The target was the ABC transporter Uup C-terminal domain-containing protein from Flavonifractor, or possibly one domain of it: MGDTLDFPAFPGQPELDGMDRAQLLSCLERIQLMLEHLDELEPEDMDSDAYEVWGERHEALEDLADELQDRLDELE

The starting binder was an antibody Fv, numbered here sequentially along each chain: VH: DVHLQESGPGLVKPSQSLSLTCYVTGYSLSSNFYWTWIRQFPGNKLEWMGYISSRGRTKYNPSLKNRISITRDTSKNQFFLKLNSVTAEDTASYYCAAERPRPIGDNSYWGQGTTLTVSS VL: QIVLTQSPAIMSASPGEKVTLTCSASSTSLRNYLYWYQQKPGSSPKLWIYSISNLASGVPARFSGSGSGTSYSLTISSLEAEDGASYFCHQGYRSPYTFGGGTKLEIK

The site was a mostly helical surface crowded with aspartates and glutamates. Among them lay the target's Tyr51 and Trp54, with Glu42 and Met46 in a loop nearby. Every structure and every change in binding that follows was computed, and none was measured. I will label binder residues heavy-chain or light-chain; unlabelled residues belong to the target.

We began with heavy-chain p.Asn32Ile and p.Arg57Tyr. The predicted outcome was a large loss of affinity. Heavy-chain Asn32, in CDR-H1, had rested on Tyr51 and hydrogen-bonded to Glu52, while heavy-chain Arg57, in CDR-H2, had formed salt bridges with Glu59 and Asp63. The variant could not be placed reliably on the target. Isoleucine has no side-chain donor and tyrosine no positive charge, so either loss may have mattered.

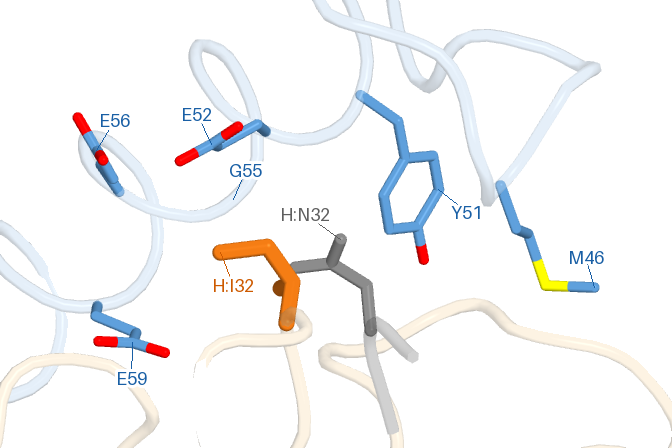
Heavy-chain p.Asn32Ile near the target's Tyr51 and Glu52, with the old side chain gray, the new one orange and target residues blue. Throughout, dashed lines are the polar contacts of just the one model drawn; the discussion ignores those that don't recur across predictions.

In round two, under heavy-chain p.Arg55His and p.Arg57Asp, the modelled interaction was disfavoured. Heavy-chain Arg55 had reached both Glu52 and Glu59; the shorter, largely neutral histidine only grazed Glu59. The aspartate made no lasting contact. Stripping positive charge from CDR-H2 probably suited this acidic helix poorly.

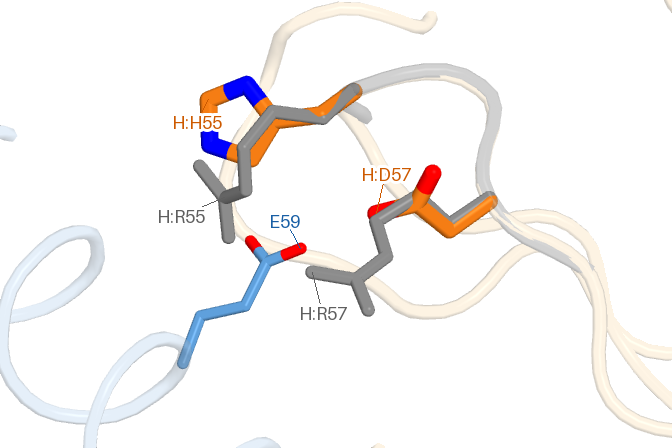
Heavy-chain p.Arg55His and p.Arg57Asp by the target's Glu59, with the old binder laid onto the new pose.

Round three combined heavy-chain p.Pro101Leu with light-chain p.Arg31Asn, and the change seemed to hurt predicted binding badly. The proline, in CDR-H3, had lain against Trp54, and the arginine, in CDR-L1, had paired with Glu36. No dependable pose emerged. A looser loop and a missing charge were both plausible causes.

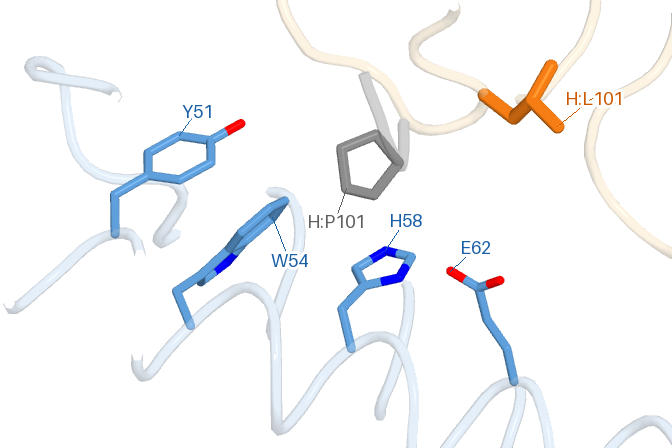
Heavy-chain p.Pro101Leu near the target's Trp54 and His58, with the variant laid onto the earlier pose.

In round four, computed affinity following heavy-chain p.Ile104Val and light-chain p.Arg31Trp turned out lower. Valine, like isoleucine before it, stayed at the fringe near Glu42. Tryptophan spread over Glu29, Gln32 and Leu33, but the salt bridge to Glu36 was gone, as were heavy-chain bonds to Glu62. The added packing apparently did not repay those losses.

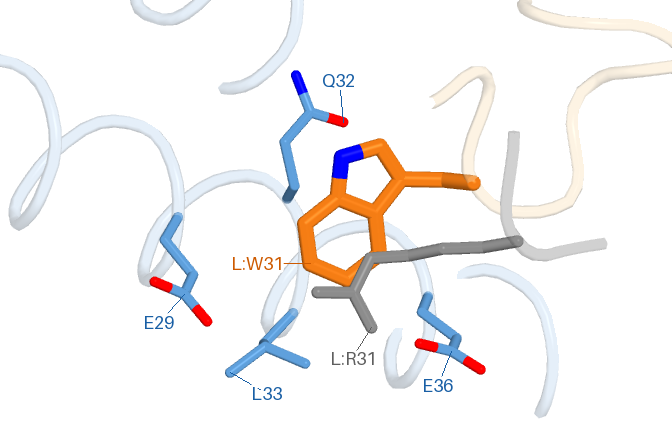
Light-chain p.Arg31Trp among the target's Glu29, Gln32, Leu33 and Glu36.

Round five brought heavy-chain p.Tyr34Val and p.Ile104Pro, which sharply reduced predicted binding. Heavy-chain Tyr34, in CDR-H1, had leaned on Glu59 and Glu62 and hydrogen-bonded to the latter. Valine offers neither that reach nor a hydroxyl, and proline may have bent CDR-H3. The binding position became uncertain.

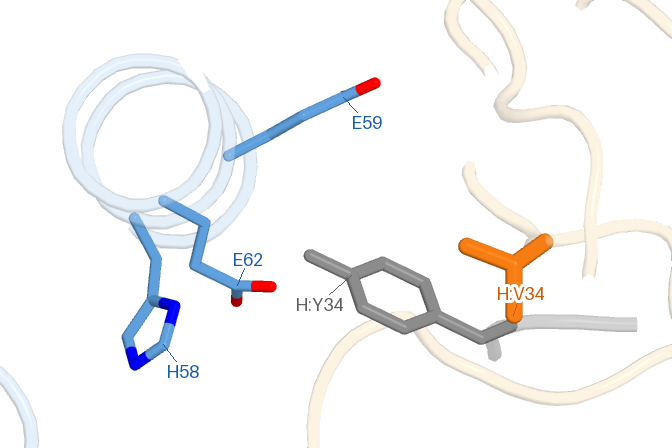
Heavy-chain p.Tyr34Val near the target's His58, Glu59 and Glu62.

In round six, heavy-chain p.Tyr34Leu with light-chain p.Tyr97Ala strongly disfavoured binding in the model. Leucine could not supply the hydrogen bond to Glu62 either. Light-chain Tyr97, in CDR-L3, had only brushed that glutamate, though its ring may have supported neighbouring loops. Again there was no trustworthy complex to inspect.

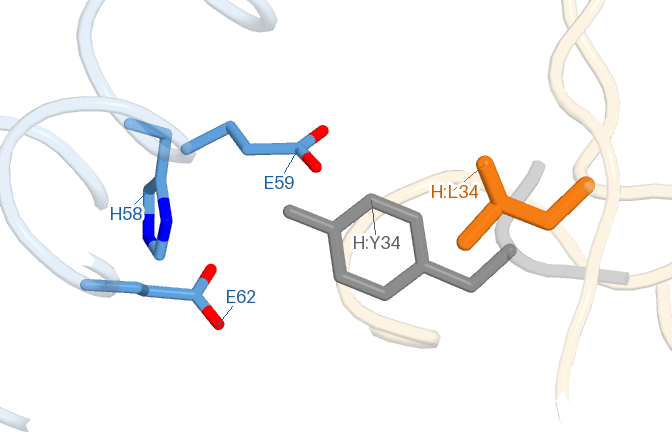
Heavy-chain p.Tyr34Leu near the target's His58, Glu59 and Glu62.

Round seven paired heavy-chain p.Tyr34Leu with heavy-chain p.Tyr51Phe. The prediction was a loss of affinity. Both tyrosines had hydrogen-bonded to Glu62, and neither replacement could. With no reliable pose, I could only infer that this carboxylate was left short of partners.

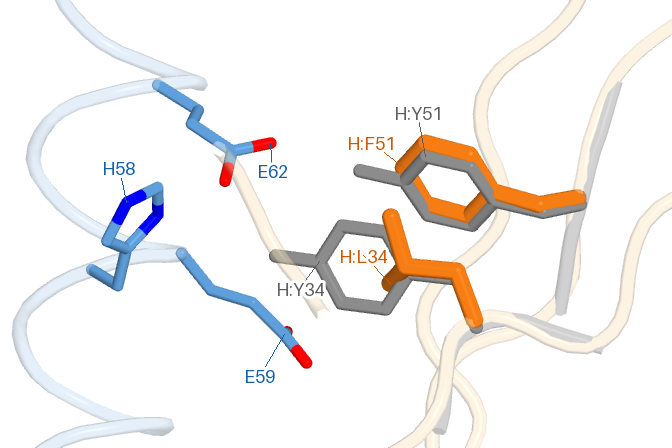
Heavy-chain p.Tyr34Leu and p.Tyr51Phe around the target's Glu59 and Glu62, with the variant laid onto the earlier pose.

In round eight, under heavy-chain p.Ser53Pro and p.Ile104Arg, the computed interaction was favoured. In CDR-H2, proline exchanged the serine's hydrogen bond to Glu59 for packing against it. In CDR-H3, arginine turned a marginal position into a salt bridge with Glu44, a natural match for an acidic loop. The pose shifted too, adding hydrogen bonds from CDR-H1 to Asp47, His58 and the Met46 backbone, so credit could not be divided. Both edits were carried forward in the best design so far.

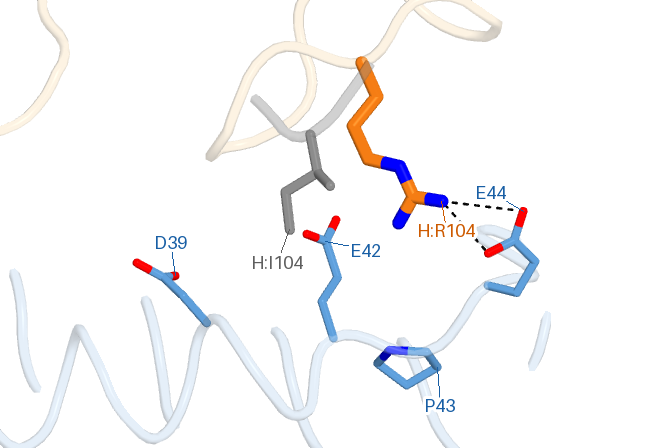
Heavy-chain p.Ile104Arg beside the target's Asp39, Glu42, Pro43 and Glu44.

Round nine tried heavy-chain p.Tyr34Glu and p.Arg100Phe, which appeared to hurt modelled binding severely. The tyrosine had been bonding to His58 and Glu62. The arginine, in CDR-H3, had held Glu42, the backbone of Pro43 and Glu44, and Met46. The variant found no convincing placement. Glutamate probably repelled Glu62, and phenylalanine could replace none of the arginine's polar bonds.

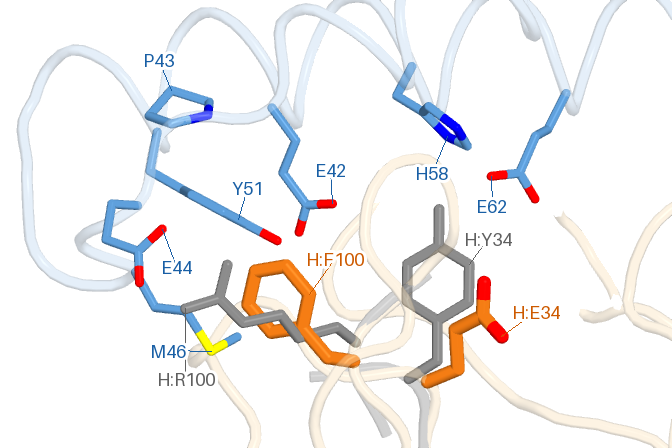
Heavy-chain p.Arg100Phe and p.Tyr34Glu near the target's Glu42, Met46, His58 and Glu62, with the variant laid onto the earlier pose.

In round ten, predicted affinity after heavy-chain p.Tyr51Phe and p.Arg57Pro came out much lower. The tyrosine had still been bonded to Glu62. The arginine had paired with Glu67 and Asp70 and bonded through its backbone to Asp63. Proline lacks both the charge and a backbone NH, which may help explain why no pose could be trusted.

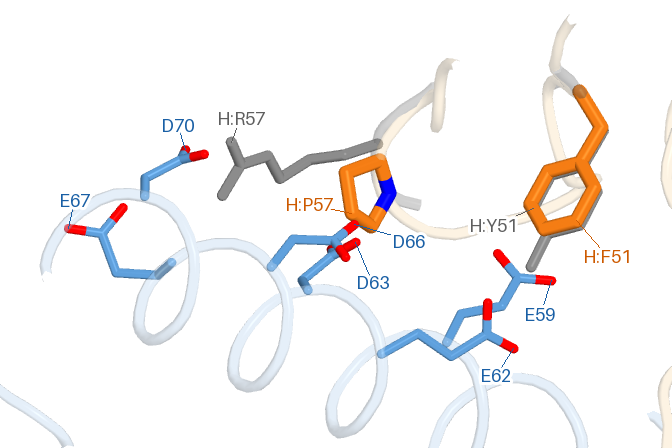
Heavy-chain p.Arg57Pro and p.Tyr51Phe near the target's Glu62, Asp63, Glu67 and Asp70, with the variant laid onto the earlier pose.

In round eleven, heavy-chain p.Asn32Trp and light-chain p.Arg94His boosted predicted binding. Tryptophan retained a hydrogen bond to Glu52 and covered far more than asparagine had, from Met46 and Tyr51 across Gly55 to Glu56 and Glu59. A glycine leaves room on a helix surface, which probably suited the broad ring. As the pose shifted, light-chain position 94, in CDR-L3, left Gln32; its histidine settled against Gln69 and hydrogen-bonded to Asp66, Asp70 and Asp73. Either edit could have driven the gain, and both joined the best design so far.

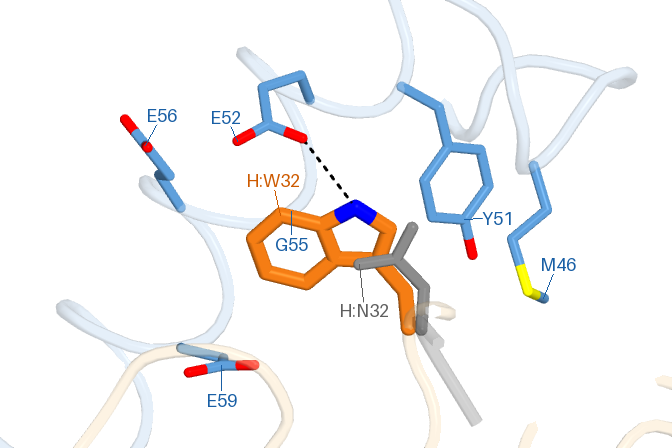
Heavy-chain p.Asn32Trp with the target's Met46, Tyr51, Glu52, Gly55, Glu56 and Glu59.

In round twelve, heavy-chain p.Pro53Ala with p.Arg102Leu was computed to disfavour binding. Alanine, like proline in this pose, scarcely met Glu59. Leucine actually packed more than the arginine had, against Asp39, Glu42 and Trp54. But it put a nonpolar group against carboxylates, and heavy-chain Trp32 lost Met46 and Glu59, either of which might have outweighed the new packing.

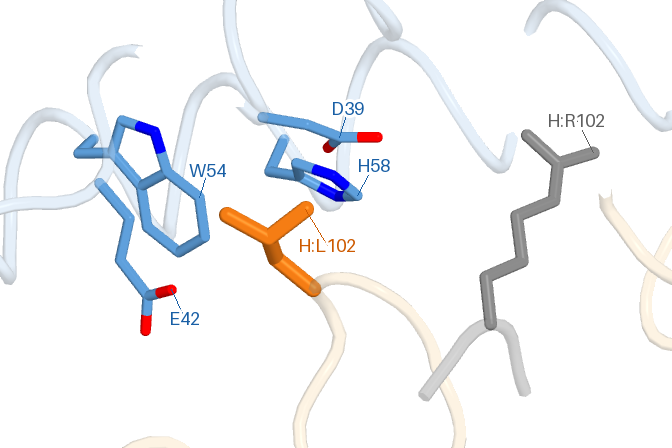
Heavy-chain p.Arg102Leu near the target's Asp39, Glu42, Trp54 and His58, with the old binder laid onto the new pose.

For round thirteen, heavy-chain p.Ser54Thr and p.Glu99Arg, the predicted outcome was weaker affinity. Threonine preserved the backbone hydrogen bond to Glu59, and the arginine gave a previously idle CDR-H3 position a salt bridge to Glu62. Meanwhile, contacts with Met46, Tyr51 and Asp39 slipped elsewhere. The new charge may have disturbed its own loop, but the contacts did not settle the matter.

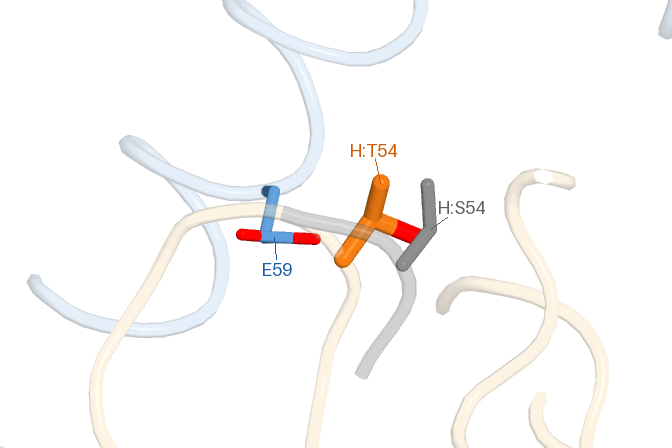
Heavy-chain p.Ser54Thr beside the target's Glu59.

In round fourteen, under heavy-chain p.Tyr51Asp and p.Ser54Thr, the expected interaction was disfavoured. Heavy-chain Tyr51 no longer had a steady target contact, and aspartate made none. Threonine added a side-chain hydrogen bond to Glu59. However, the pose moved, and light-chain Arg31 let go of Glu29 and Gln32, so a local gain was perhaps paid for across the interface.

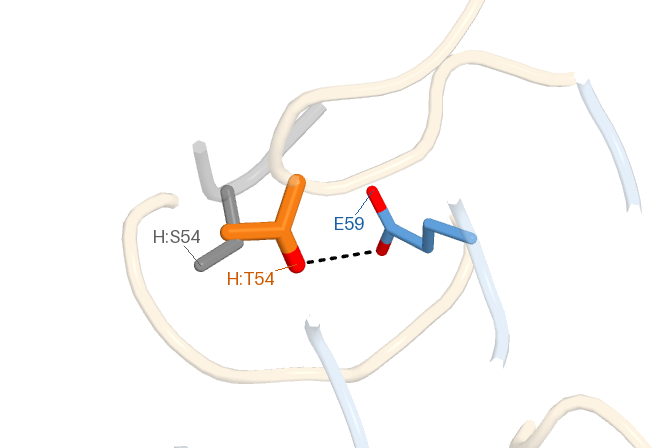
Heavy-chain p.Ser54Thr, from the variant also carrying p.Tyr51Asp, beside the target's Glu59.

Round fifteen introduced heavy-chain p.Gly56Glu and light-chain p.Tyr33Leu, and the change seemed to help predicted binding. The glutamate kept glycine's backbone bond to Glu59 and packed on Glu59, Ala60 and Asp63, despite sitting close to like charges. Next door, heavy-chain Arg57 gained salt bridges to Asp63 and Glu67, which may have offset the repulsion. In CDR-L1, leucine gave up tyrosine's hydrogen bond to Gln32 and had little contact left, so no benefit was visible there. Both edits passed into the best design so far.

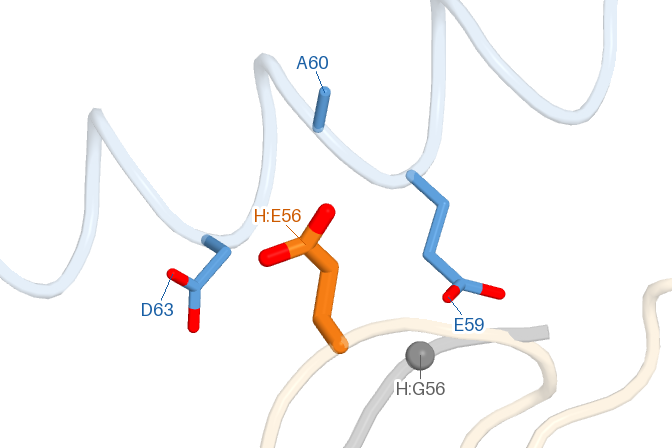
Heavy-chain p.Gly56Glu beside the target's Glu59, Ala60 and Asp63.

In round sixteen, modelled affinity following heavy-chain p.Tyr34Gly and p.Pro53Thr was far lower. Both original rings had packed on Glu59. Glycine lost touch with the target, and although threonine hydrogen-bonded to Glu59, the backbone bonds from heavy-chain residues 54 to 56 to that glutamate disappeared. The rings had probably helped hold CDR-H2 in position.

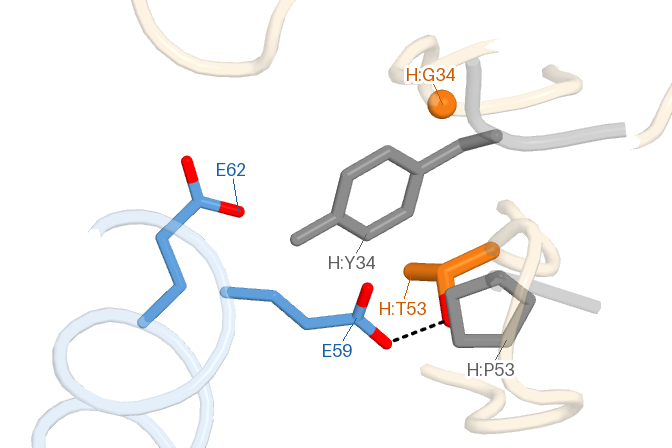
Heavy-chain p.Pro53Thr and p.Tyr34Gly near the target's Glu59 and Glu62.

In round seventeen, heavy-chain p.Arg55Met and light-chain p.Arg31Asn greatly reduced computed binding. Methionine kept the backbone bond to Glu59 and packed there, but forfeited the salt bridge to the target's Glu56. Asparagine lost the bridges to Glu29 and Glu36 and merely skimmed Gln32. Heavy-chain Glu56 also came away from Glu59 and Ala60. Neutral side chains seemed poor substitutes at these acidic patches.

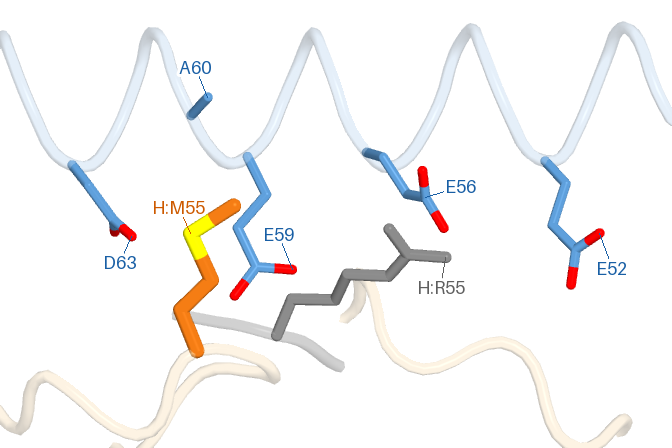
Heavy-chain p.Arg55Met near the target's Glu52, Glu56, Glu59 and Asp63.

In round eighteen, heavy-chain p.Trp32Gln with p.Arg102Tyr was predicted to disfavour binding strongly. Glutamine still touched Tyr51 and Glu52, but lost the hydrogen bond and the coverage from Gly55 to Glu59. The arginine had by now been bridging to Asp39, bonding to Gln32 and packing on Leu35 and Glu62; tyrosine made only glancing contacts. The CDR-H2 backbone bonds to Glu59 vanished as well, suggesting that the interface had loosened beyond the edited positions.

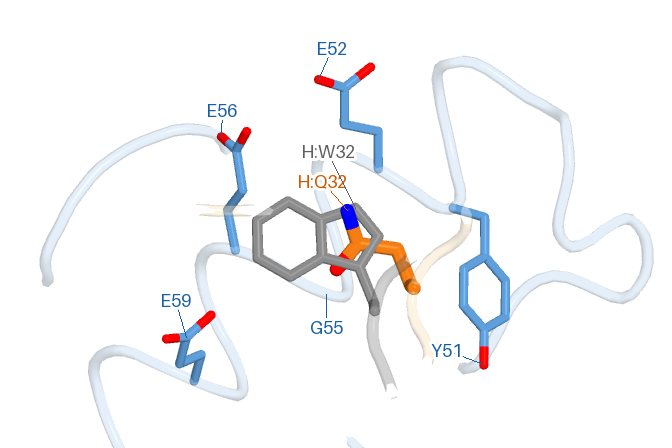
Heavy-chain p.Trp32Gln with the target's Tyr51, Glu52, Gly55, Glu56 and Glu59.

The best design overall came from round fifteen. It carried heavy-chain p.Asn32Trp, p.Ser53Pro, p.Gly56Glu and p.Ile104Arg, with light-chain p.Tyr33Leu and p.Arg94His. It was predicted to bind far better than the start, and its modelled interface was confident.

Its sequence was: VH: DVHLQESGPGLVKPSQSLSLTCYVTGYSLSSWFYWTWIRQFPGNKLEWMGYIPSRERTKYNPSLKNRISITRDTSKNQFFLKLNSVTAEDTASYYCAAERPRPRGDNSYWGQGTTLTVSS VL: QIVLTQSPAIMSASPGEKVTLTCSASSTSLRNLLYWYQQKPGSSPKLWIYSISNLASGVPARFSGSGSGTSYSLTISSLEAEDGASYFCHQGYHSPYTFGGGTKLEIK

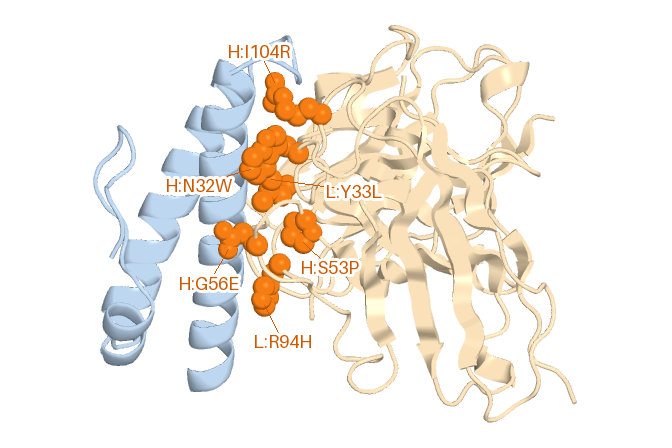
The whole final complex, with the target pale blue, the binder pale orange and the side chains that differ from the start as orange spheres.

So what does this target want? Edits always came in pairs, so my reading of any single position is an inference. The predictions favoured positive side chains spread over the acidic surface: heavy-chain Arg55 at Glu56, heavy-chain Arg57 at Asp63 and Glu67, heavy-chain Lys59 at Asp63 and Asp66, heavy-chain Arg100 at Glu42, heavy-chain Arg102 at Asp39, and light-chain Arg31 at Glu29 and Glu36.

They also favoured shape: a broad ring with a hydrogen-bond donor at heavy-chain 32, lying over Tyr51 to Glu59, and a polar ring at light-chain 94, by Asp66, Gln69 and Asp70. Glu59 was the hub, pressed by heavy-chain Tyr34 and Pro53 and held by the backbone of heavy-chain residues 54 to 56. Heavy-chain Arg104 and light-chain Leu33 had no firm contacts in the final model, so the case for them was weaker.

The predictions argued against replacing heavy-chain Tyr34, trading the interface arginines for neutral or acidic residues, and unseating CDR-H2 from Glu59. Charge alone was an incomplete guide, since one improved design gained a glutamate and one poorer design gained an arginine. What the predictions favoured was new contact that left the main anchors in place.